The target is a bacterial MoaD/ThiS family protein: MNVKIKLFQDYKQYHDTPEYELELPAGTTAGEIVRQLGIKGPELAYLILILKGKRVYEEYVLQDGDELVFAAPIGGG

The starting binder is an antibody Fv: VH: EVQLVQSGAEVKKPGSSVKVSCKASGYISTIDTIHWVRQAPGQGLEWIGYIDLDNGYPKYAQKFQGRVTLTSDKSTSTAYMELSSLRSEDTAVYYCARFSFGIFGMDVWGQGTTVTVSS VL: DIQMTQSPSSLSASVGDRVTITCRASEHNYGYVSWYQQKPGKVPKLLIYNTKNLAEGVPSRFSGSGSGTDFTLTISSLQPEDVATYYCQHSYYGLHTFGQGTRLEIK

In silico complex, binder last:
């Protein structure tokens, strides 16, 4: 299956391009992508995974054509 | 001005189940979560898990995996915690709390629900 | 899950004293620590978030610091209204763990 990855903010540091596609085995979870990227430190603590405008969690099983967004909340002031 | 209002005290027998509700009023961000924390008499705070009110995804502390079920009703902005196979050591005050990702902390707490498990 | 160990478990100090409470995480994973105050008979109240930031309305005599595995809460000049139990909480990647608490009393 094919999934599009979009990295926002400090998550851009984990890949050569901020948007890219992956061909993945069926049953791959969002959490497995987080681990493959090697996200650690503060970026992992604040990580929000978004799909179709809704937050998803590491247990979410990815589907063909999914667009998975990596972002953090914007801090105040 | 987010408020969390919990259901009333419960007295239960060992082996039964309890379901505590936590109704949110005011605005809660779709990225914030509702957490459950308990405190046995004279003891410290113990994190149970959380639920996302918007999409219903729960997460559990390892200790409670298998005995606790966290659910939500998005239409009423209400989270639920159900604890099964109750024992006397489950006697505690059960709190719900909003975890804000903006500040990264539990900044709003419910009033607590006392659950007493006695034969 | 991360384990959080608070020290000391109880503490008695005089008004005006500098008080330090510590939390140690069982492993280094870049998580953040928050601190909660619970006065007798009251619900917990967020005191410090993101390791060092004061929550709204918290007096400036409170401060937080730390990194890696070692975190501290400091009260620069203890006041009578600071009698409470203090809890640290570690947060990392959707997992949250409270320390066992530190009971603070006035001599």
């Amino acid at each position: 299956m094919n999934v599009k990855i979009k990295l926002f903010q400090d998550y851009k540091q984990y890949h050569d391009t901020p948007e890219y596609e992956l061909e993945l085995p069926a049953g791959t979870t969002a959490g497995e992508i987080v681990r493959q990227l090697g996200i650690k430190g503060p970026e992992l603590a604040y990580l929000i995974l978004i799909l179709k405008g809704k937050r998803v969690y590491e247990e979410y099983v990815l589907q063909d054509g999914d667009e998975l967004v990596f972002a953090a909340p914007i801090g105040g002031g | 001005e987010v408020q969390l209002v919990q259901s009333g005290a419960e007295v239960k027998k060992p082996g039964s189940s309890v379901k505590v509700s936590c109704k949110a009023s005011g605005y809660i961000s779709t990225i914030d979560t509702i957490h459950w924390v308990r405190q046995a008499p004279g003891q410290g705070l113990e994190w149970i898990g959380y639920i996302d009110l918007d999409n219903g995804y729960p997460k559990y502390a390892q200790k409670f995996q298998g005995r606790v079920t966290l659910t939500s009703d998005k239409s009423t902005s209400t989270a639920y915690m159900e604890l099964s196979s109750l024992r006397s050591e489950d006697t505690a005050v059960y709190y719900c709390a909003r975890f804000s990702f903006g500040i990264f902390g539990m900044d709003v707490w419910g009033q607590g629900t006392t659950v007493t498990v006695s034969s | 899950d991360i384990q959080m160990t608070q020290s000391p478990s109880s503490l008695s100090a005089s008004v005006g004293d500098r008080v330090t409470i510590t939390c140690r995480a069982s492993e280094h994973n870049y998580g953040y620590v928050s601190w909660y105050q619970q006065k007798p008979g009251k619900v917990p109240k967020l005191l410090i978030y993101n390791t060092k930031n004061l929550a709204e309305g918290v007096p400036s005599r409170f401060s937080g610091s730390g990194s890696g595995t070692d975190f501290t809460l400091t009260i620069s000049s203890l006041q009578p209204e600071d009698v409470a139990t203090y809890y640290c909480q570690h947060s990392y990647y959707g997992l949250h763990t409270f320390g066992q608490g530190t009971r603070l009393e006035i001599k």

The target site spans helical P42, L44, A45 and Y46, strand residues I48 and L49, and loop residues K40, G41, L47, K54, R55, Y57, E58, E59 and P73. HC and LC mark the binder's heavy and light chains, each numbered sequentially. All structures and binding outcomes here come from computer prediction, not measurement. Each candidate is made from and compared with the template, the best design so far.

## Candidate 1

What follows from HC Y50F, in CDR-H2?

It is expected to enhance affinity and becomes the template. Both rings pack against target Y57, so the contacts leave the gain unexplained. Perhaps phenylalanine avoids burying a hydroxyl that has no target partner.

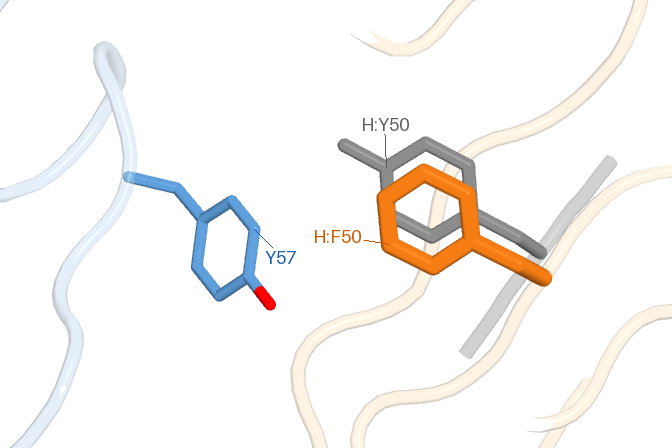
HC Y50F beside target Y57, with the old side chain gray, the new one orange and the target's residues blue. Only one of the repeated predictions is pictured each time, with dashes for its possible hydrogen bonds; a bond that most other predictions lack is treated as absent in the text.

## Candidate 2

How does HC D54P/Y57G/F101H fare?

Affinity is expected to fall sharply, and no reliable pose emerges. In the template, HC D54 forms a salt bridge with target K54, HC Y57 touches target Y57 and hydrogen-bonds to E59, and HC F101 lies against target I48, R55 and P73. Losing a charge, a ring or nonpolar surface could each matter.

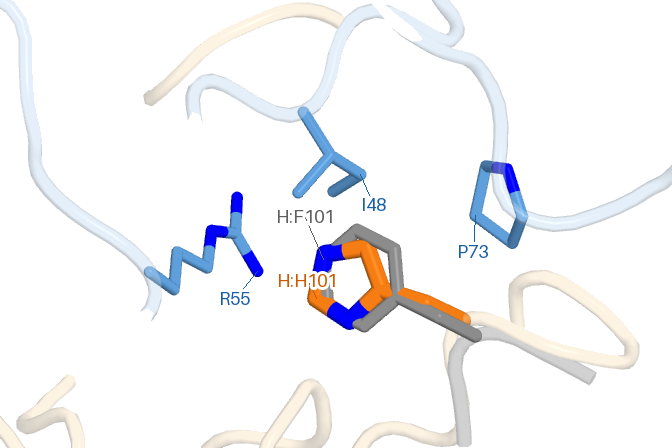
HC F101H laid onto the template's pose, near target I48, R55 and P73.

## Candidate 3

What happens with HC F50M/LC Y92L?

The pair is expected to reduce affinity greatly, leaving the binding geometry uncertain. HC F50 normally meets target Y57, while LC Y92 in CDR-L3 covers target L44 and A45. Both replacements are hydrophobic, suggesting that at least one position also needs a ring's shape.

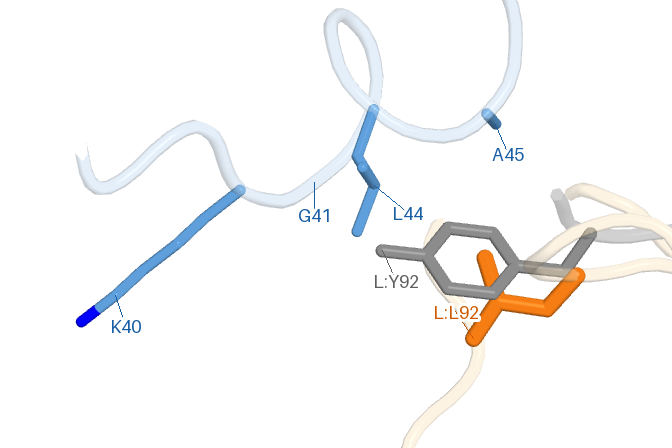
LC Y92L with target K40, G41, L44 and A45.

## Candidate 4

Where does HC Y57T/LC Y93T lead?

A large reduction in affinity is expected, with no dependable pose. The template's HC Y57 reaches target Y57 and E59, and its LC Y93 reaches target L44 and E58. Threonine retains a hydroxyl but is probably too short at one or both positions.

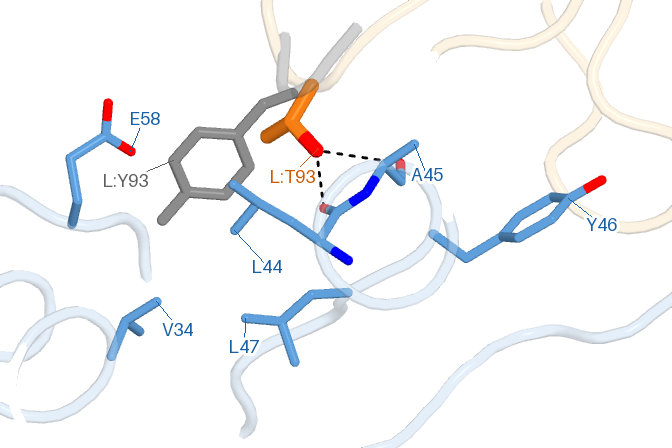
LC Y93T near target L44, L47 and E58.

## Candidate 5

What does HC D52Y do in CDR-H2?

This edit alone is expected to reduce affinity severely, and the binder cannot be placed with confidence. HC D52 both touches and hydrogen-bonds to target Y57. A bulky tyrosine likely disrupts that bond and crowds its partner.

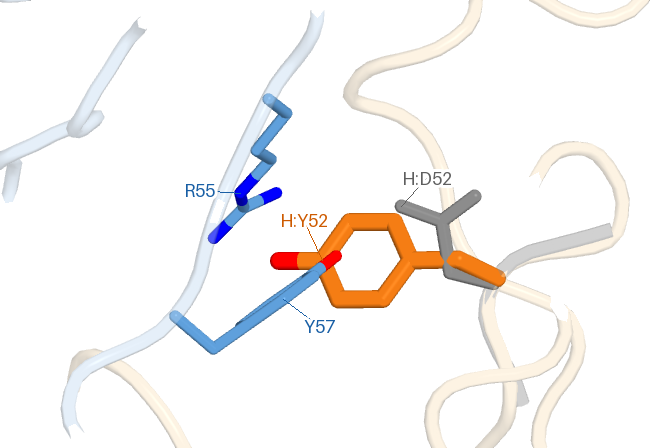
HC D52Y laid onto the template's pose, beside target R55 and Y57.

## Candidate 6

What is the effect of LC Y30W, in CDR-L1?

Tryptophan is expected to reduce affinity, although it rests on target G41 and P42 as tyrosine does. Nearby, HC F104 trades target P73 for A45, LC Y32 gains target P42, and LC N50 loses its packing against target Y46. The larger ring may shift the fit without reaching anything new itself.

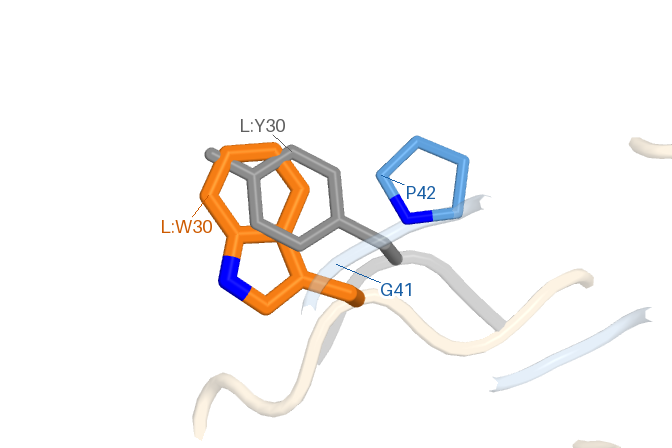
LC Y30W against target G41 and P42.

## Candidate 7

How does HC I31V with LC N29T/Y32F compare?

Together they are expected to enhance affinity, and this becomes the template. HC V31, in CDR-H1, keeps the backbone hydrogen bond to target R55 and touches I48 instead of P73. LC F32 adds target P42 to A45 and Y46, while LC position 29 still makes no lasting contact.

Elsewhere, LC Y92 gains a hydrogen bond to the backbone of target G41, HC F101 trades target R55 for Y46, HC F104 trades target P73 for A45, and HC D54 loses its salt bridge. A closer fit around the helix may explain the gain, but no edit can be credited individually.

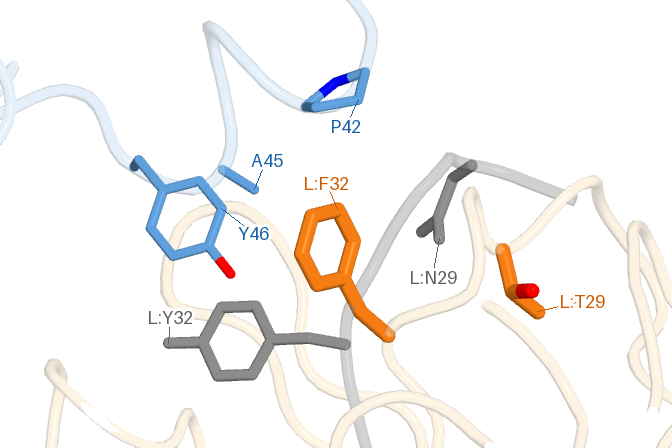
LC N29T/Y32F with target P42, A45 and Y46.

## Candidate 8

What comes of HC Y57F/LC Y93W?

Enhanced affinity is expected, and both edits enter the template. HC F57 still packs on target Y57 and E59 but gives up the hydrogen bond to E59, which gains a salt bridge with HC K59. LC W93 keeps target L44 and E58, adds L47 and hydrogen-bonds to E58. An indole plausibly suits this mixed patch, offering a broad nonpolar face and an NH donor, though the two edits' contributions cannot be separated.

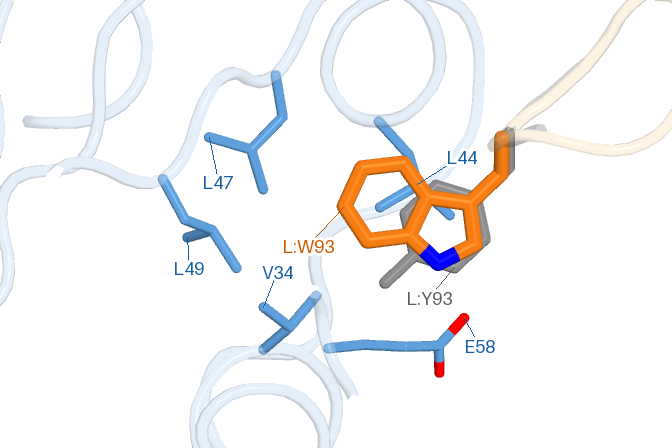
LC Y93W among target L44, L47, L49 and E58.

## Candidate 9

What does LC Y30H/F32K do to the design?

It is expected to reduce affinity substantially and yields no trustworthy pose. The two original rings cover target G41, P42, A45 and Y46. That largely nonpolar surface probably suits polar replacements poorly, and it offers lysine no countercharge.

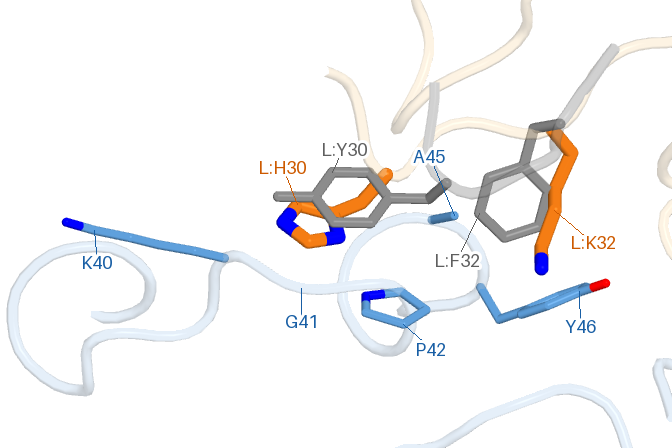
LC Y30H/F32K near target G41, P42, A45 and Y46.

## Candidate 10

What about HC G102D/F104V with LC Y92K?

Much lower affinity is expected, and the pose is unresolved. In the template's CDR-H3, HC G102 has no stable target contact, while HC F104 meets target A45 and Y46. LC Y92 hydrogen-bonds to target G41 and covers G41, L44 and A45. Two lost rings and two added charges leave several possible causes.

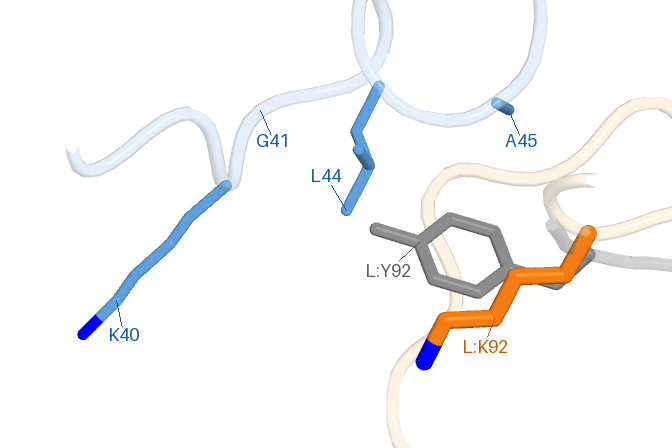
LC Y92K beside target K40, G41, L44 and A45.

## Candidate 11

How does LC Y30P turn out?

Proline is expected to reduce affinity markedly. It still touches target G41 and P42, and only the packing of LC Y92 on G41 disappears. That hardly explains so large a drop; proline may cover less surface or distort CDR-L1.

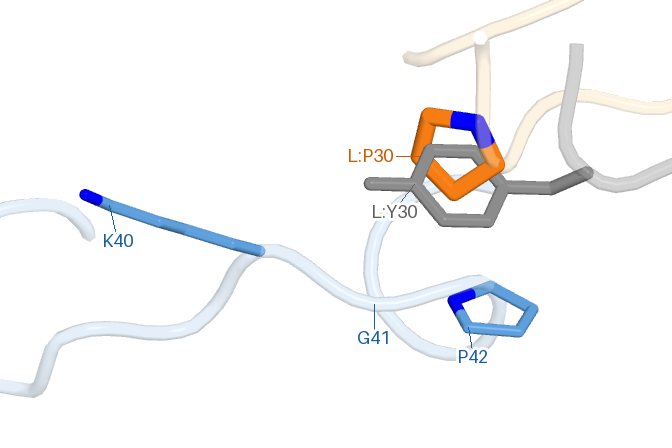
LC Y30P near target K40, G41 and P42.

## Candidate 12

What results from HC F57N?

A steep fall in affinity is expected. Asparagine keeps contact with target Y57 and adds a hydrogen bond to the backbone of target R55, while LC W93 gains target L49. However, target E59 loses both its packing with HC position 57 and its salt bridge with HC K59. The new contacts apparently cannot replace what the ring provides.

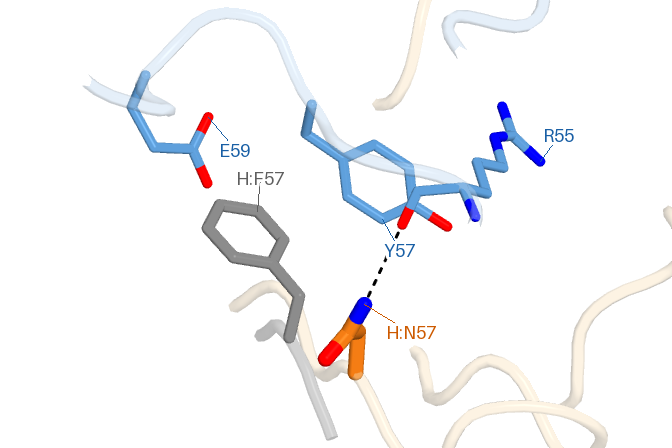
HC F57N with target R55, Y57 and E59.

## Candidate 13

What is the outcome for HC D52T/F57V/F104Q?

The trio is expected to reduce affinity heavily, with no convincing pose. It alters two partners of target Y57, the hydrogen-bonding HC D52 and the ring of HC F57, and puts a polar amide where HC F104 meets target A45 and Y46. Any of these could be responsible.

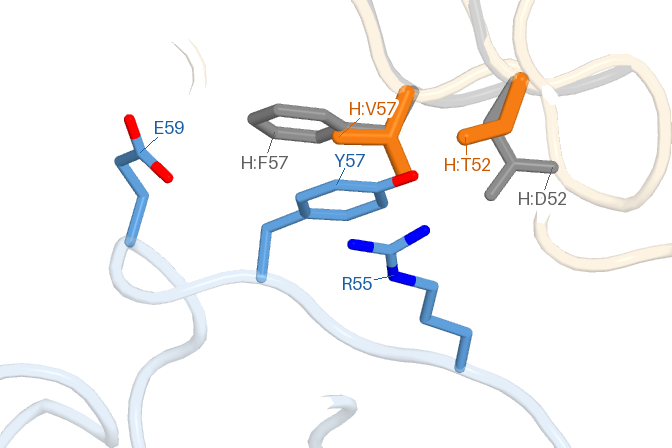
HC D52T/F57V laid onto the template's pose, near target R55, Y57 and E59.

## Candidate 14

How does HC F57M/F101I perform?

Affinity is expected to drop greatly, and the placement is uncertain. The template has HC F57 against target Y57 and E59, and HC F101 against target Y46, I48 and P73. Each ring adjoins a target tyrosine, where aliphatic substitutes may fit less well, though neither edit is tested alone.

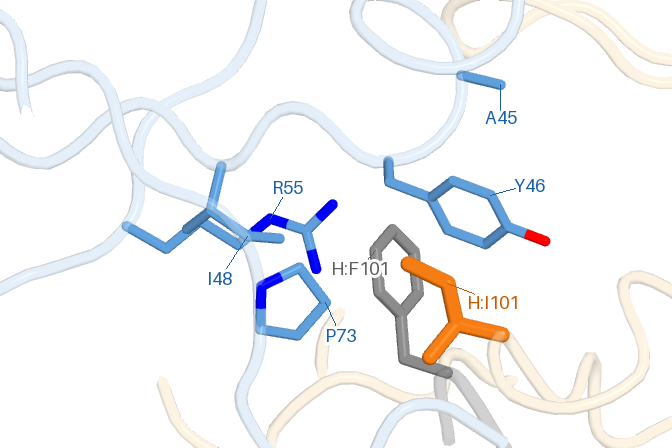
HC F101I near target Y46, I48 and P73.

## Candidate 15

What happens with LC F32Y/Y92F?

Exchanging these hydroxyls is expected to reduce affinity sharply. Both rings keep their packing partners on the target, but LC position 92 loses its hydrogen bond to the G41 backbone, and LC W93 loses its bond to E58. Those losses are plausible causes, although reverting LC position 32 may also contribute.

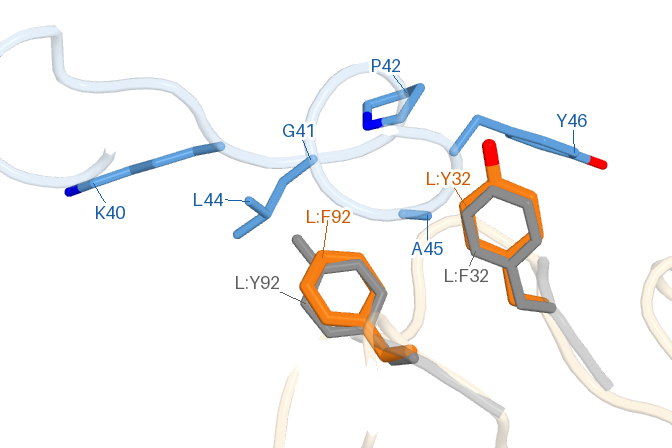
LC F32Y/Y92F around target G41, P42, L44, A45 and Y46.

## What this target wants

The best design is candidate 8, carrying HC I31V/Y50F/Y57F and LC N29T/Y32F/Y93W: VH: EVQLVQSGAEVKKPGSSVKVSCKASGYISTVDTIHWVRQAPGQGLEWIGFIDLDNGFPKYAQKFQGRVTLTSDKSTSTAYMELSSLRSEDTAVYYCARFSFGIFGMDVWGQGTTVTVSS VL: DIQMTQSPSSLSASVGDRVTITCRASEHTYGFVSWYQQKPGKVPKLLIYNTKNLAEGVPSRFSGSGSGTDFTLTISSLQPEDVATYYCQHSYWGLHTFGQGTRLEIK

It is expected to enhance affinity greatly over the starting antibody, and its interface is predicted with moderate confidence.

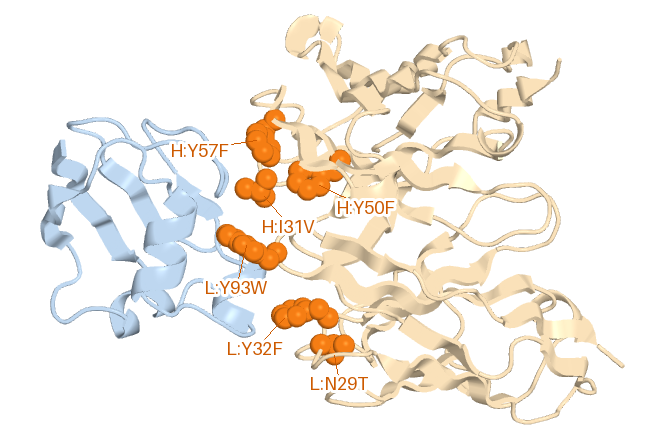
The final complex, with the target pale blue, the binder pale orange and side chains that differ from the start as orange spheres.

The predictions favor aromatic cover from target G41 to I48, supplied by LC Y30, F32, Y92 and W93 and HC F101 and F104. Around target Y57, they favor phenylalanine at HC 50 and 57 beside the small, hydrogen-bonding HC D52. Polar contacts complete the modelled interface: LC Y92 to the target's G41 backbone, LC W93 to target E58, LC N50 to target Y46, HC V31 and N55 to target R55, HC K59 to target E58 and E59, and HC D54 to target K54.

Single edits argue against tyrosine at HC 52, asparagine at HC 57, and tryptophan or proline at LC 30. Combined edits caution, less specifically, against replacing interface rings with aliphatic, polar or charged side chains, or removing the hydroxyl of LC Y92.